# Substitutions in a minibinder against a DUF1488 family protein

The target was a DUF1488 family protein from Rhodospirillales.

Target sequence: MRLQTDPSCFSITAFLADQVTLVARHEDLPPGAALLRIHDLSRSPEGRARLLGIIGDAAKHETNTDEAAKIAAIHAELLAWGYGDALIDDKTHDNGRTHRAAA

Starting binder: MSEEESEEEKEREFVEELRERLAEILEEAKEEGVDVEEVVGAFFWNTLLFLIRKGLHNYKDEFREVFYEVAEEEGVDPEEIEEVLEEAEKEFKR

Predicted starting complex, target first:
């Protein structure tokens, strides 16, 4: 497997194509079906968290350091987009403060 | 080594890469028997989301042109393209 995301020079097409590759591998799906799966997952907080988990599992199991870095970059980007929000909902609620919506 | 060739050249390279990548996925989808219209829509929506999230709005028009061209070639209704655009803009307006 050869991913195309470059941590130092982020490409739109590489980012999506690599997600397709990783999901296709994880779910044993052809590329077109993997893209549809990504789309379906991205439409809900729970689905986003699951997509994030798929990518994280891929990073955990990858032994090639260059490929692992590419997977980690994809994971970090999705995390920055808030794809892990369903996983941390209790944390923000438990803090006792208002969210930082008003900064 | 000119940075100035960069902006227009990168836009053209983006369009060419996008077309090639989408064509590859579409060929696979046709062999899989997957709904081509859904694949085109999913590709467009996810790429547009990326452009919005990264603040790369200057590529949005180029991406839109590719989407229309591919949709026309694959027989996708242009009005469905507009629905995808409207949904994406609403979803990521902020």
């Amino acid at each position: 497997m050869r991913l195309q995301t470059d941590p130092s020079c982020f490409s739109i097409t590489a980012f999506l194509a690599d997600q397709v590759t990783l999901v296709a591998r994880h779910e044993d799906l052809p590329p077109g079906a993997a893209l549809l799966r990504i789309h379906d997952l991205s439409r809900s907080p729970e689905g986003r968290a699951r997509l994030l988990g798929i990518i994280g599992d891929a990073a955990k199991h990858e032994t090639n350091t260059d490929e692992a870095a590419k997977i980690a970059a994809i994971h970090a980007e999705l995390l920055a987009w808030g794809y892990g929000d369903a996983l941390i909902d209790d944390k923000t609620h438990d803090n006792g403060r208002t969210h930082r919506a008003a900064a | 080594m000119s940075e100035e060739e960069s902006e227009e050249e990168k836009e053209r390279e983006f369009v060419e890469e996008l077309r090639e990548r989408l064509a590859e996925i579409l060929e696979e989808a046709k062999e899989e028997g997957v709904d081509v219209e859904e694949v085109v829509g999913a590709f467009f929506w996810n790429t547009l989301l990326f452009l919005i999230r990264k603040g790369l709005h200057n590529y949005k028009d180029e991406f839109r042109e590719v989407f229309y061209e591919v949709a026309e070639e694959e027989g996708v209704d242009p009005e469905e393209i507009e629905e995808v655009l409207e949904e994406a803009e609403k979803e990521f307006k902020r």

All structures and binding outcomes here were computed, not measured.

## Step 1

F14->Y/F50->E/E87->P ranked lower than the starting design and could not be placed confidently on the target. Binder F50, on helix 2, had lain against target F10, S11, I12, F15 and W81. A carboxylate probably suited that greasy patch poorly, though proline could also have disturbed helix 4.

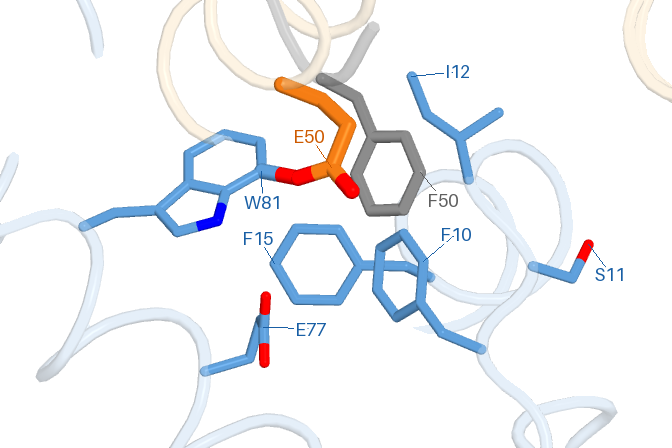
F50->E, with the old side chain gray, the new one orange, and target residues including F10, I12, F15 and W81 blue. These views use one predicted model apiece and draw its polar contacts as dashes; the text follows the consensus of the predictions, so the two can differ.

## Step 2

E17->N/A42->Y also ranked lower, with no reliable pose. Binder E17 had hydrogen-bonded to target T13, and A42 had sat against target L35 and H39, where tyrosine may have been too large.

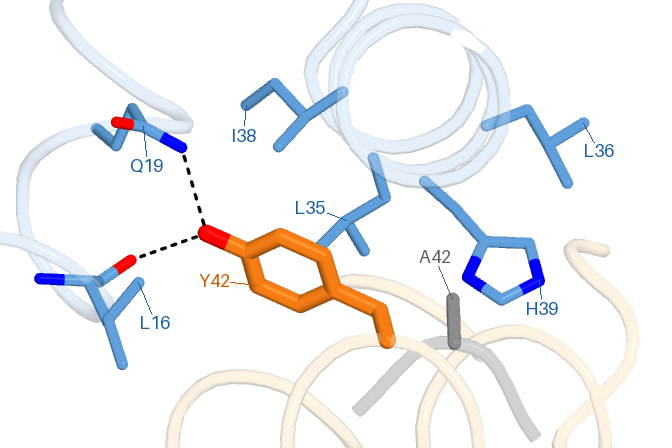
A42->Y near target L35, L36, I38 and H39.

## Step 3

With L18->Q/L51->I/E91->H, the binder ranked lower and its placement became uncertain. Its L18 and L51 had touched target T13 and I12, respectively, so added polarity or altered branching may have loosened that packing.

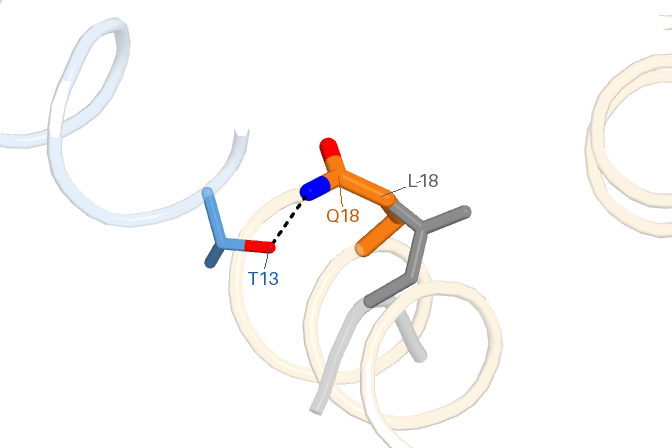
L18->Q beside target T13.

## Step 4

I25->E/E32->P ranked below the start and gave no trustworthy complex. Binder I25 had rested on target L35, while E32 had hydrogen-bonded to the backbone of target G32 and A33. Charge beside a leucine and proline in helix 1 were both plausible costs.

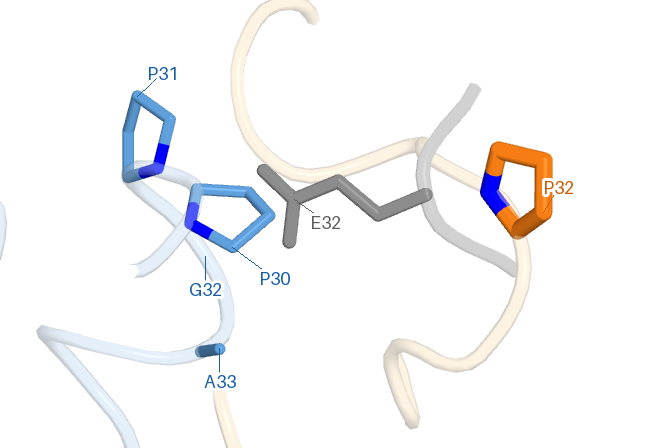
E32->P by target P30, P31, G32 and A33.

## Step 5

E17->W/A42->I/F50->P ranked lower, leaving no dependable pose to inspect. Proline was the obvious suspect, since it removed a well-packed ring and could have kinked binder helix 2, but its effect was not isolated.

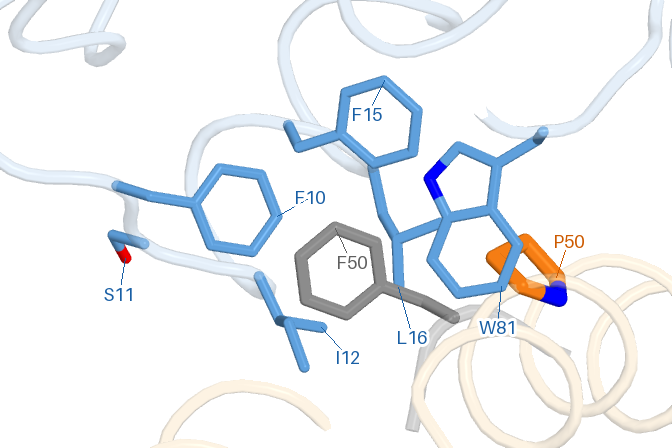
F50->P facing target F10, I12, F15 and W81.

## Step 6

The pair A42->N/W45->T ranked lower too, and the docking was unresolved. Both original binder residues had leaned on target H39, which a polar asparagine and a short threonine probably covered less well.

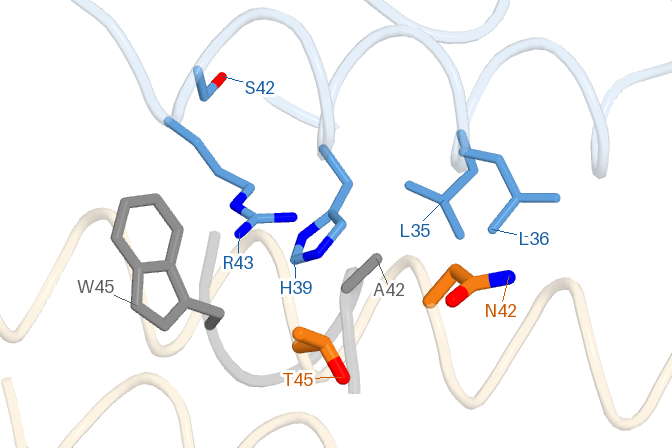
A42->N/W45->T with target L35, L36, H39, S42 and R43.

## Step 7

A42->I/F50->L ranked lower, again without a credible pose. Both binder positions stayed hydrophobic, which suggested that shape mattered: isoleucine may have crowded target L35 and H39, or leucine may have underfilled the space by target F15 and W81.

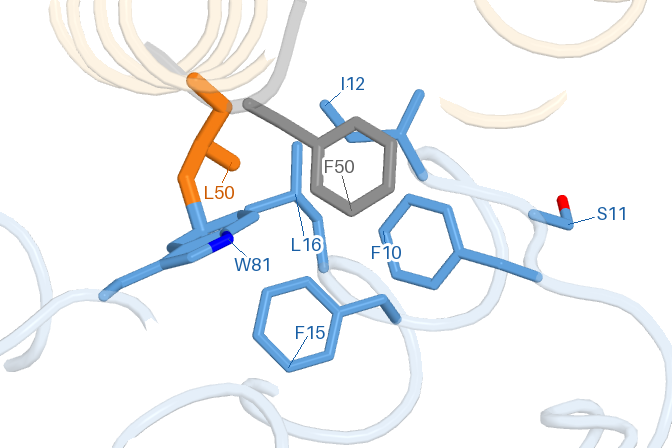
F50->L among target I12, F15, L16 and W81.

## Step 8

F14->A/K54->Q ranked lower, so the starting design remained the current lead. No firm placement emerged, but the substitutions removed a ring that had touched target I12 and the charge that had paired with target E77.

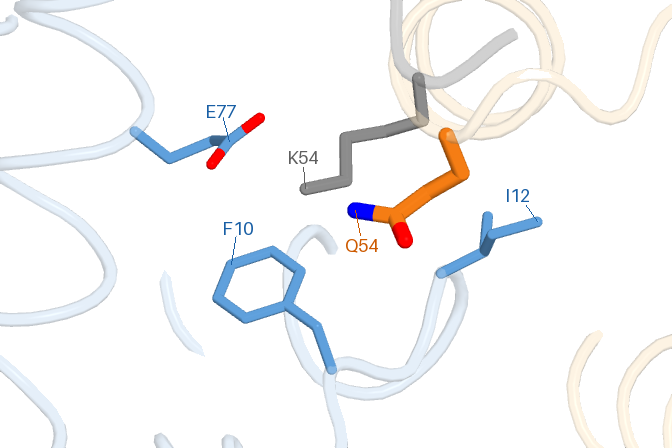
K54->Q, laid onto the earlier design's pose, near target F10, I12 and E77.

## Step 9

E28->D/V34->L ranked far higher and became the current lead. In the binder loop between helices 1 and 2, V34 had reached only target L36, whereas the longer leucine also met target G32. Glycine leaves the backbone exposed, and leucine plausibly filled the space above it. Binder D28 kept the contact with target P31, while binder I25 and W45 gained contacts with target P31 and S42, respectively. Neither substitution could be credited alone.

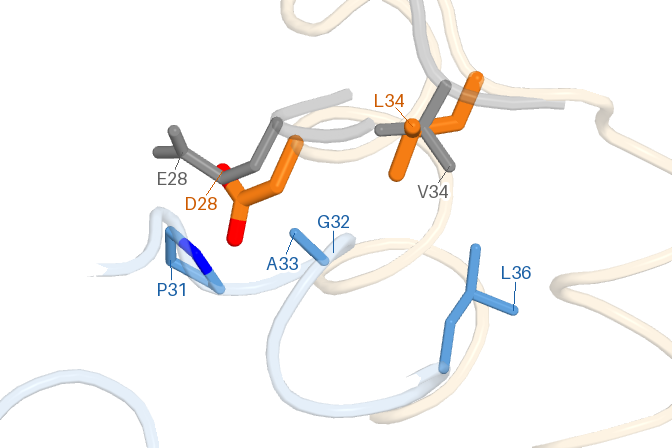
E28->D/V34->L along target P31, G32, A33 and L36.

## Step 10

L49->E/R53->Q ranked higher and was carried forward. Both binder positions still lay against target W81, but E49 also reached target Y83 and hydrogen-bonded to it. Glutamate seemed to suit this aromatic edge, offering methylenes for packing and an acceptor for the tyrosine hydroxyl. Elsewhere, the contact between binder W45 and target S42 became a hydrogen bond, and binder E91 settled against target R48.

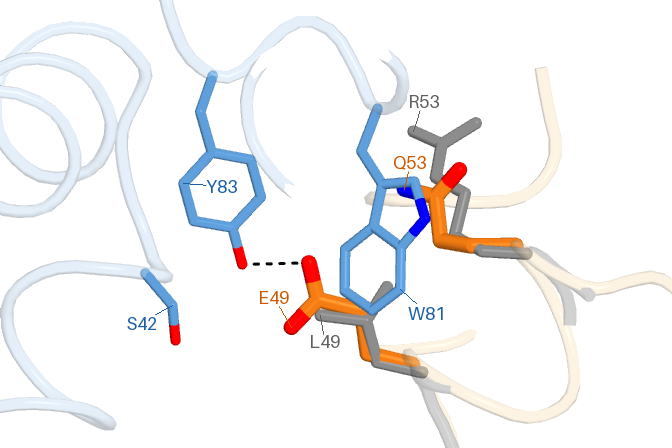
L49->E/R53->Q beside target S42, W81 and Y83.

## Step 11

E17->I/F92->L ranked lower than the current lead. Isoleucine still touched target T13 but could not supply glutamate's hydrogen bond, and binder L92 lost the ring's glancing contacts with target S42 and R48. Hydrogen bonds from binder R21 to target Q4 and binder W45 to target S42 also disappeared, so lost polar contacts were a likely cause.

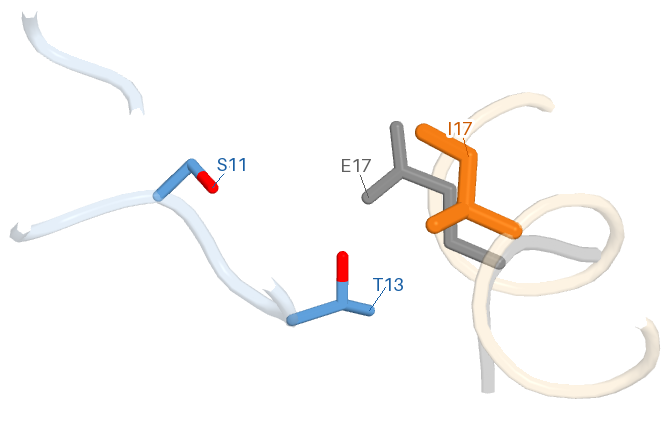
E17->I next to target S11 and T13.

## Step 12

The variant D28->K/K54->Q ranked lower. Binder K28 still met target P31, but Q54 made only a hydrogen bond to target E77 where lysine had made a salt bridge. Losing that charge pair may have mattered, as in step 8, though neither step tested it alone.

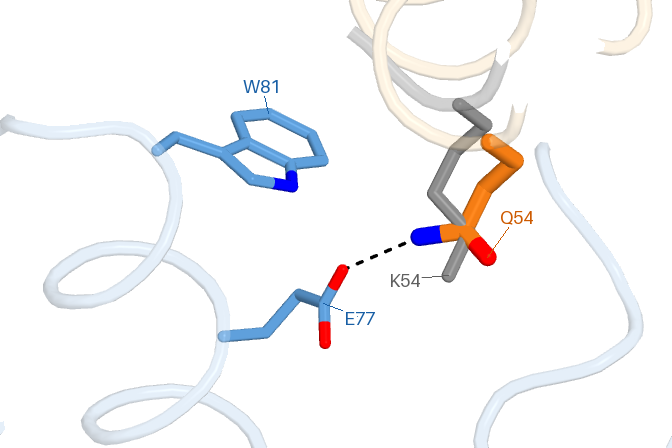
K54->Q with target E77 and W81.

## Step 13

L34->F/F92->M ranked far lower, and the binder no longer docked convincingly. Its L34 had fitted against target G32 and L36, whereas its F92 had only grazed the target, so an oversized ring in the loop seemed the likelier problem.

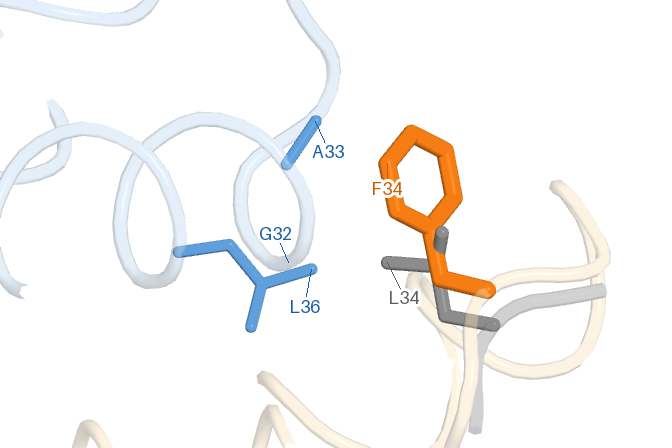
L34->F by target G32, A33 and L36.

## Step 14

L18->H/W45->T/F50->W ranked far below the current lead. Binder T45 kept target H39 but gave up the contact with target R43 and the hydrogen bond to target S42. Binder H18 hydrogen-bonded to target T13, while binder E17 lost its own bond there. Binder W50 retained all of phenylalanine's partners, so the lost ring at 45 offered the clearest explanation, although strain at 50 remained possible.

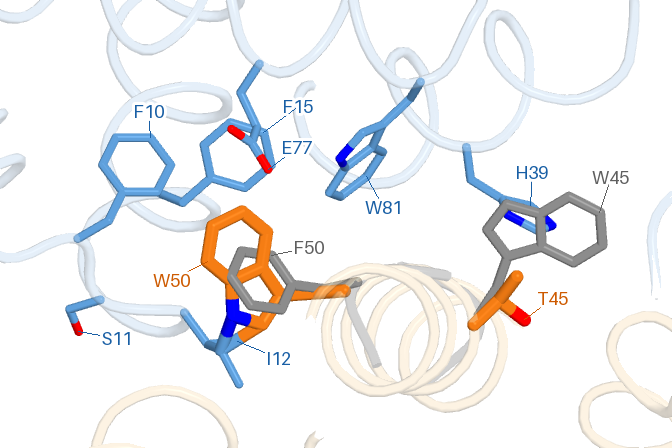
W45->T/F50->W with target I12, F15, H39 and W81.

## Step 15

R21->K/E49->M likewise ranked far lower. Binder K21 lost arginine's hydrogen bond to target Q4 and merely brushed target A17. Methionine stayed against target Y83 without hydrogen-bonding to it, and the bond from binder W45 to target S42 also went. New packing elsewhere apparently did not compensate.

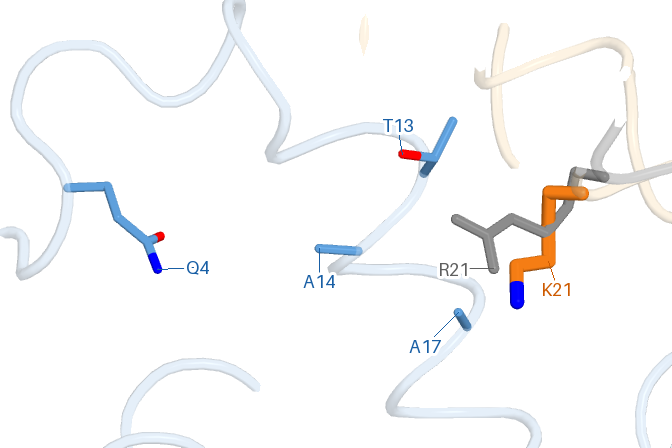
R21->K near target Q4, T13, A14 and A17.

## Step 16

I25->Y/W45->Y ranked higher, giving a new current lead. Binder Y25 kept target L35 and traded target P31 and G32 for V20, perhaps because the ring reached farther across that hydrophobic surface. Binder Y45 covered target H39, S42 and R43, preserving the broad face that threonine had lacked. The hydrogen bond to target S42 passed to binder N46, and binder F50 gained target L16.

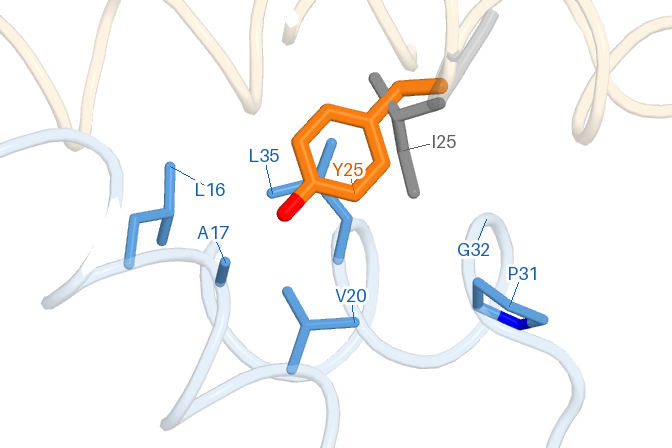
I25->Y among target V20, P31, G32 and L35.

## Step 17

N46->L/T47->V/K54->R ranked higher still, and all three substitutions were kept. Binder L46 gave up the hydrogen bond to target S42 but added target I38 and H39 to its contact with L16. Valine, with a methyl in place of threonine's hydroxyl, packed against target I12, which had barely been reached from that position. Both changes plausibly matched a nonpolar surface better. Binder R54 held the salt bridge to target E77, touched target I12 and hydrogen-bonded to the backbone of target F10.

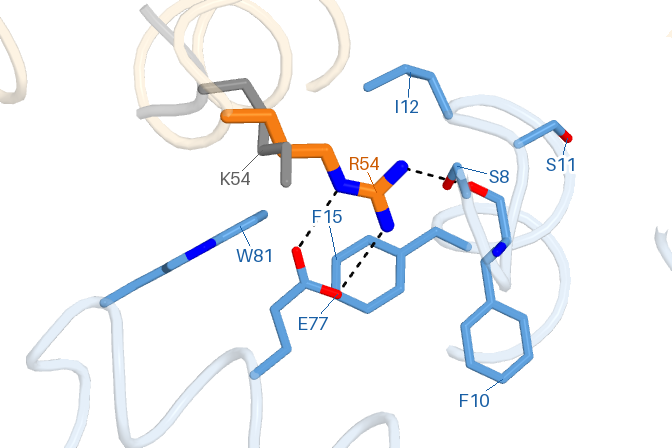
K54->R with target F10, I12, E77 and W81.

## Step 18

V39->Q/L56->M ranked lower and was not kept. Binder Q39 retained target L36, added target G32 and L35, and hydrogen-bonded to the G32 backbone. However, binder M56 lost leucine's hold on target I12, as did binder L51, and binder R54 lost its backbone hydrogen bond. Loosening around target I12 may have outweighed the gains.

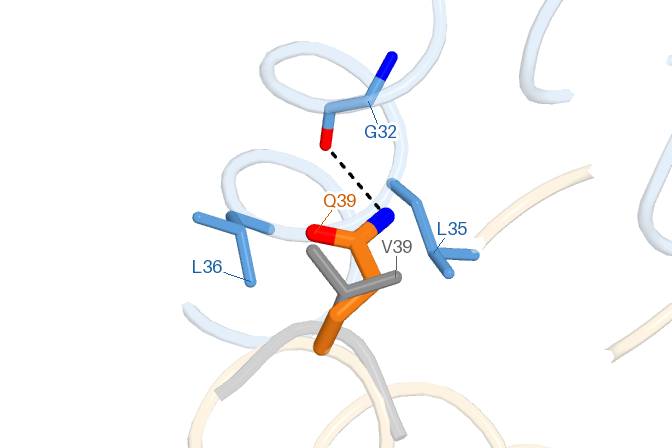
V39->Q beside target G32, L35 and L36.

## The final design and what the target wants

The best design came from step 17 and ranked far higher than the start, with a confidently predicted interface. It carried I25->Y/E28->D/V34->L/W45->Y/N46->L/T47->V/L49->E/R53->Q/K54->R.

Final binder: MSEEESEEEKEREFVEELRERLAEYLEDAKEEGLDVEEVVGAFFYLVLEFLIQRGLHNYKDEFREVFYEVAEEEGVDPEEIEEVLEEAEKEFKR

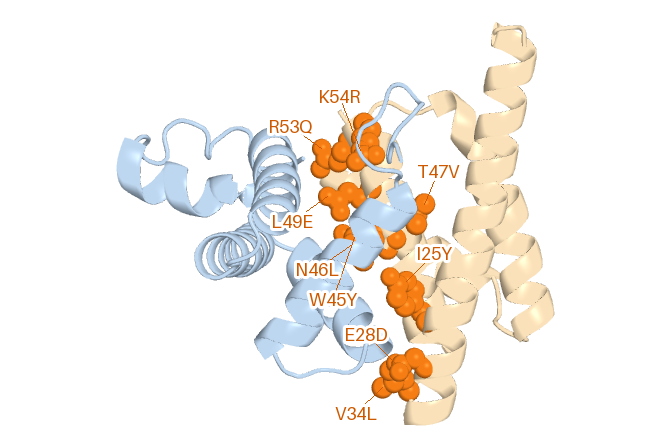
The final complex, with the target pale blue, the binder pale orange, and side chains that differ from the start as orange spheres.

Because substitutions always came in groups, preferences at single positions remained inferences. The predictions favored a hydrophobic center on binder helix 2: F50 against target I12, F15, L16 and W81, L46 against target L16, I38 and H39, and V47 and L51 joining loop residue L56 around target I12. Target H39 was best served by a small residue at binder 42 and an aromatic one at 45. Nearby, binder Y25 covered target V20, P31 and L35, and binder L34 covered target G32, A33 and L36.

Around that center, the predictions favored polar partners, pairing binder E17 with target S11 and T13, D28 with the G32 backbone, E49 with Y83, and a positive charge at 54 with E77. Binder E87 and E91 added salt bridges to target R43 and R48. The predictions disfavored variants that removed such partners or binder R21, put proline in the helices, enlarged A42, replaced F50, shrank position 45 to threonine, or put phenylalanine at 34.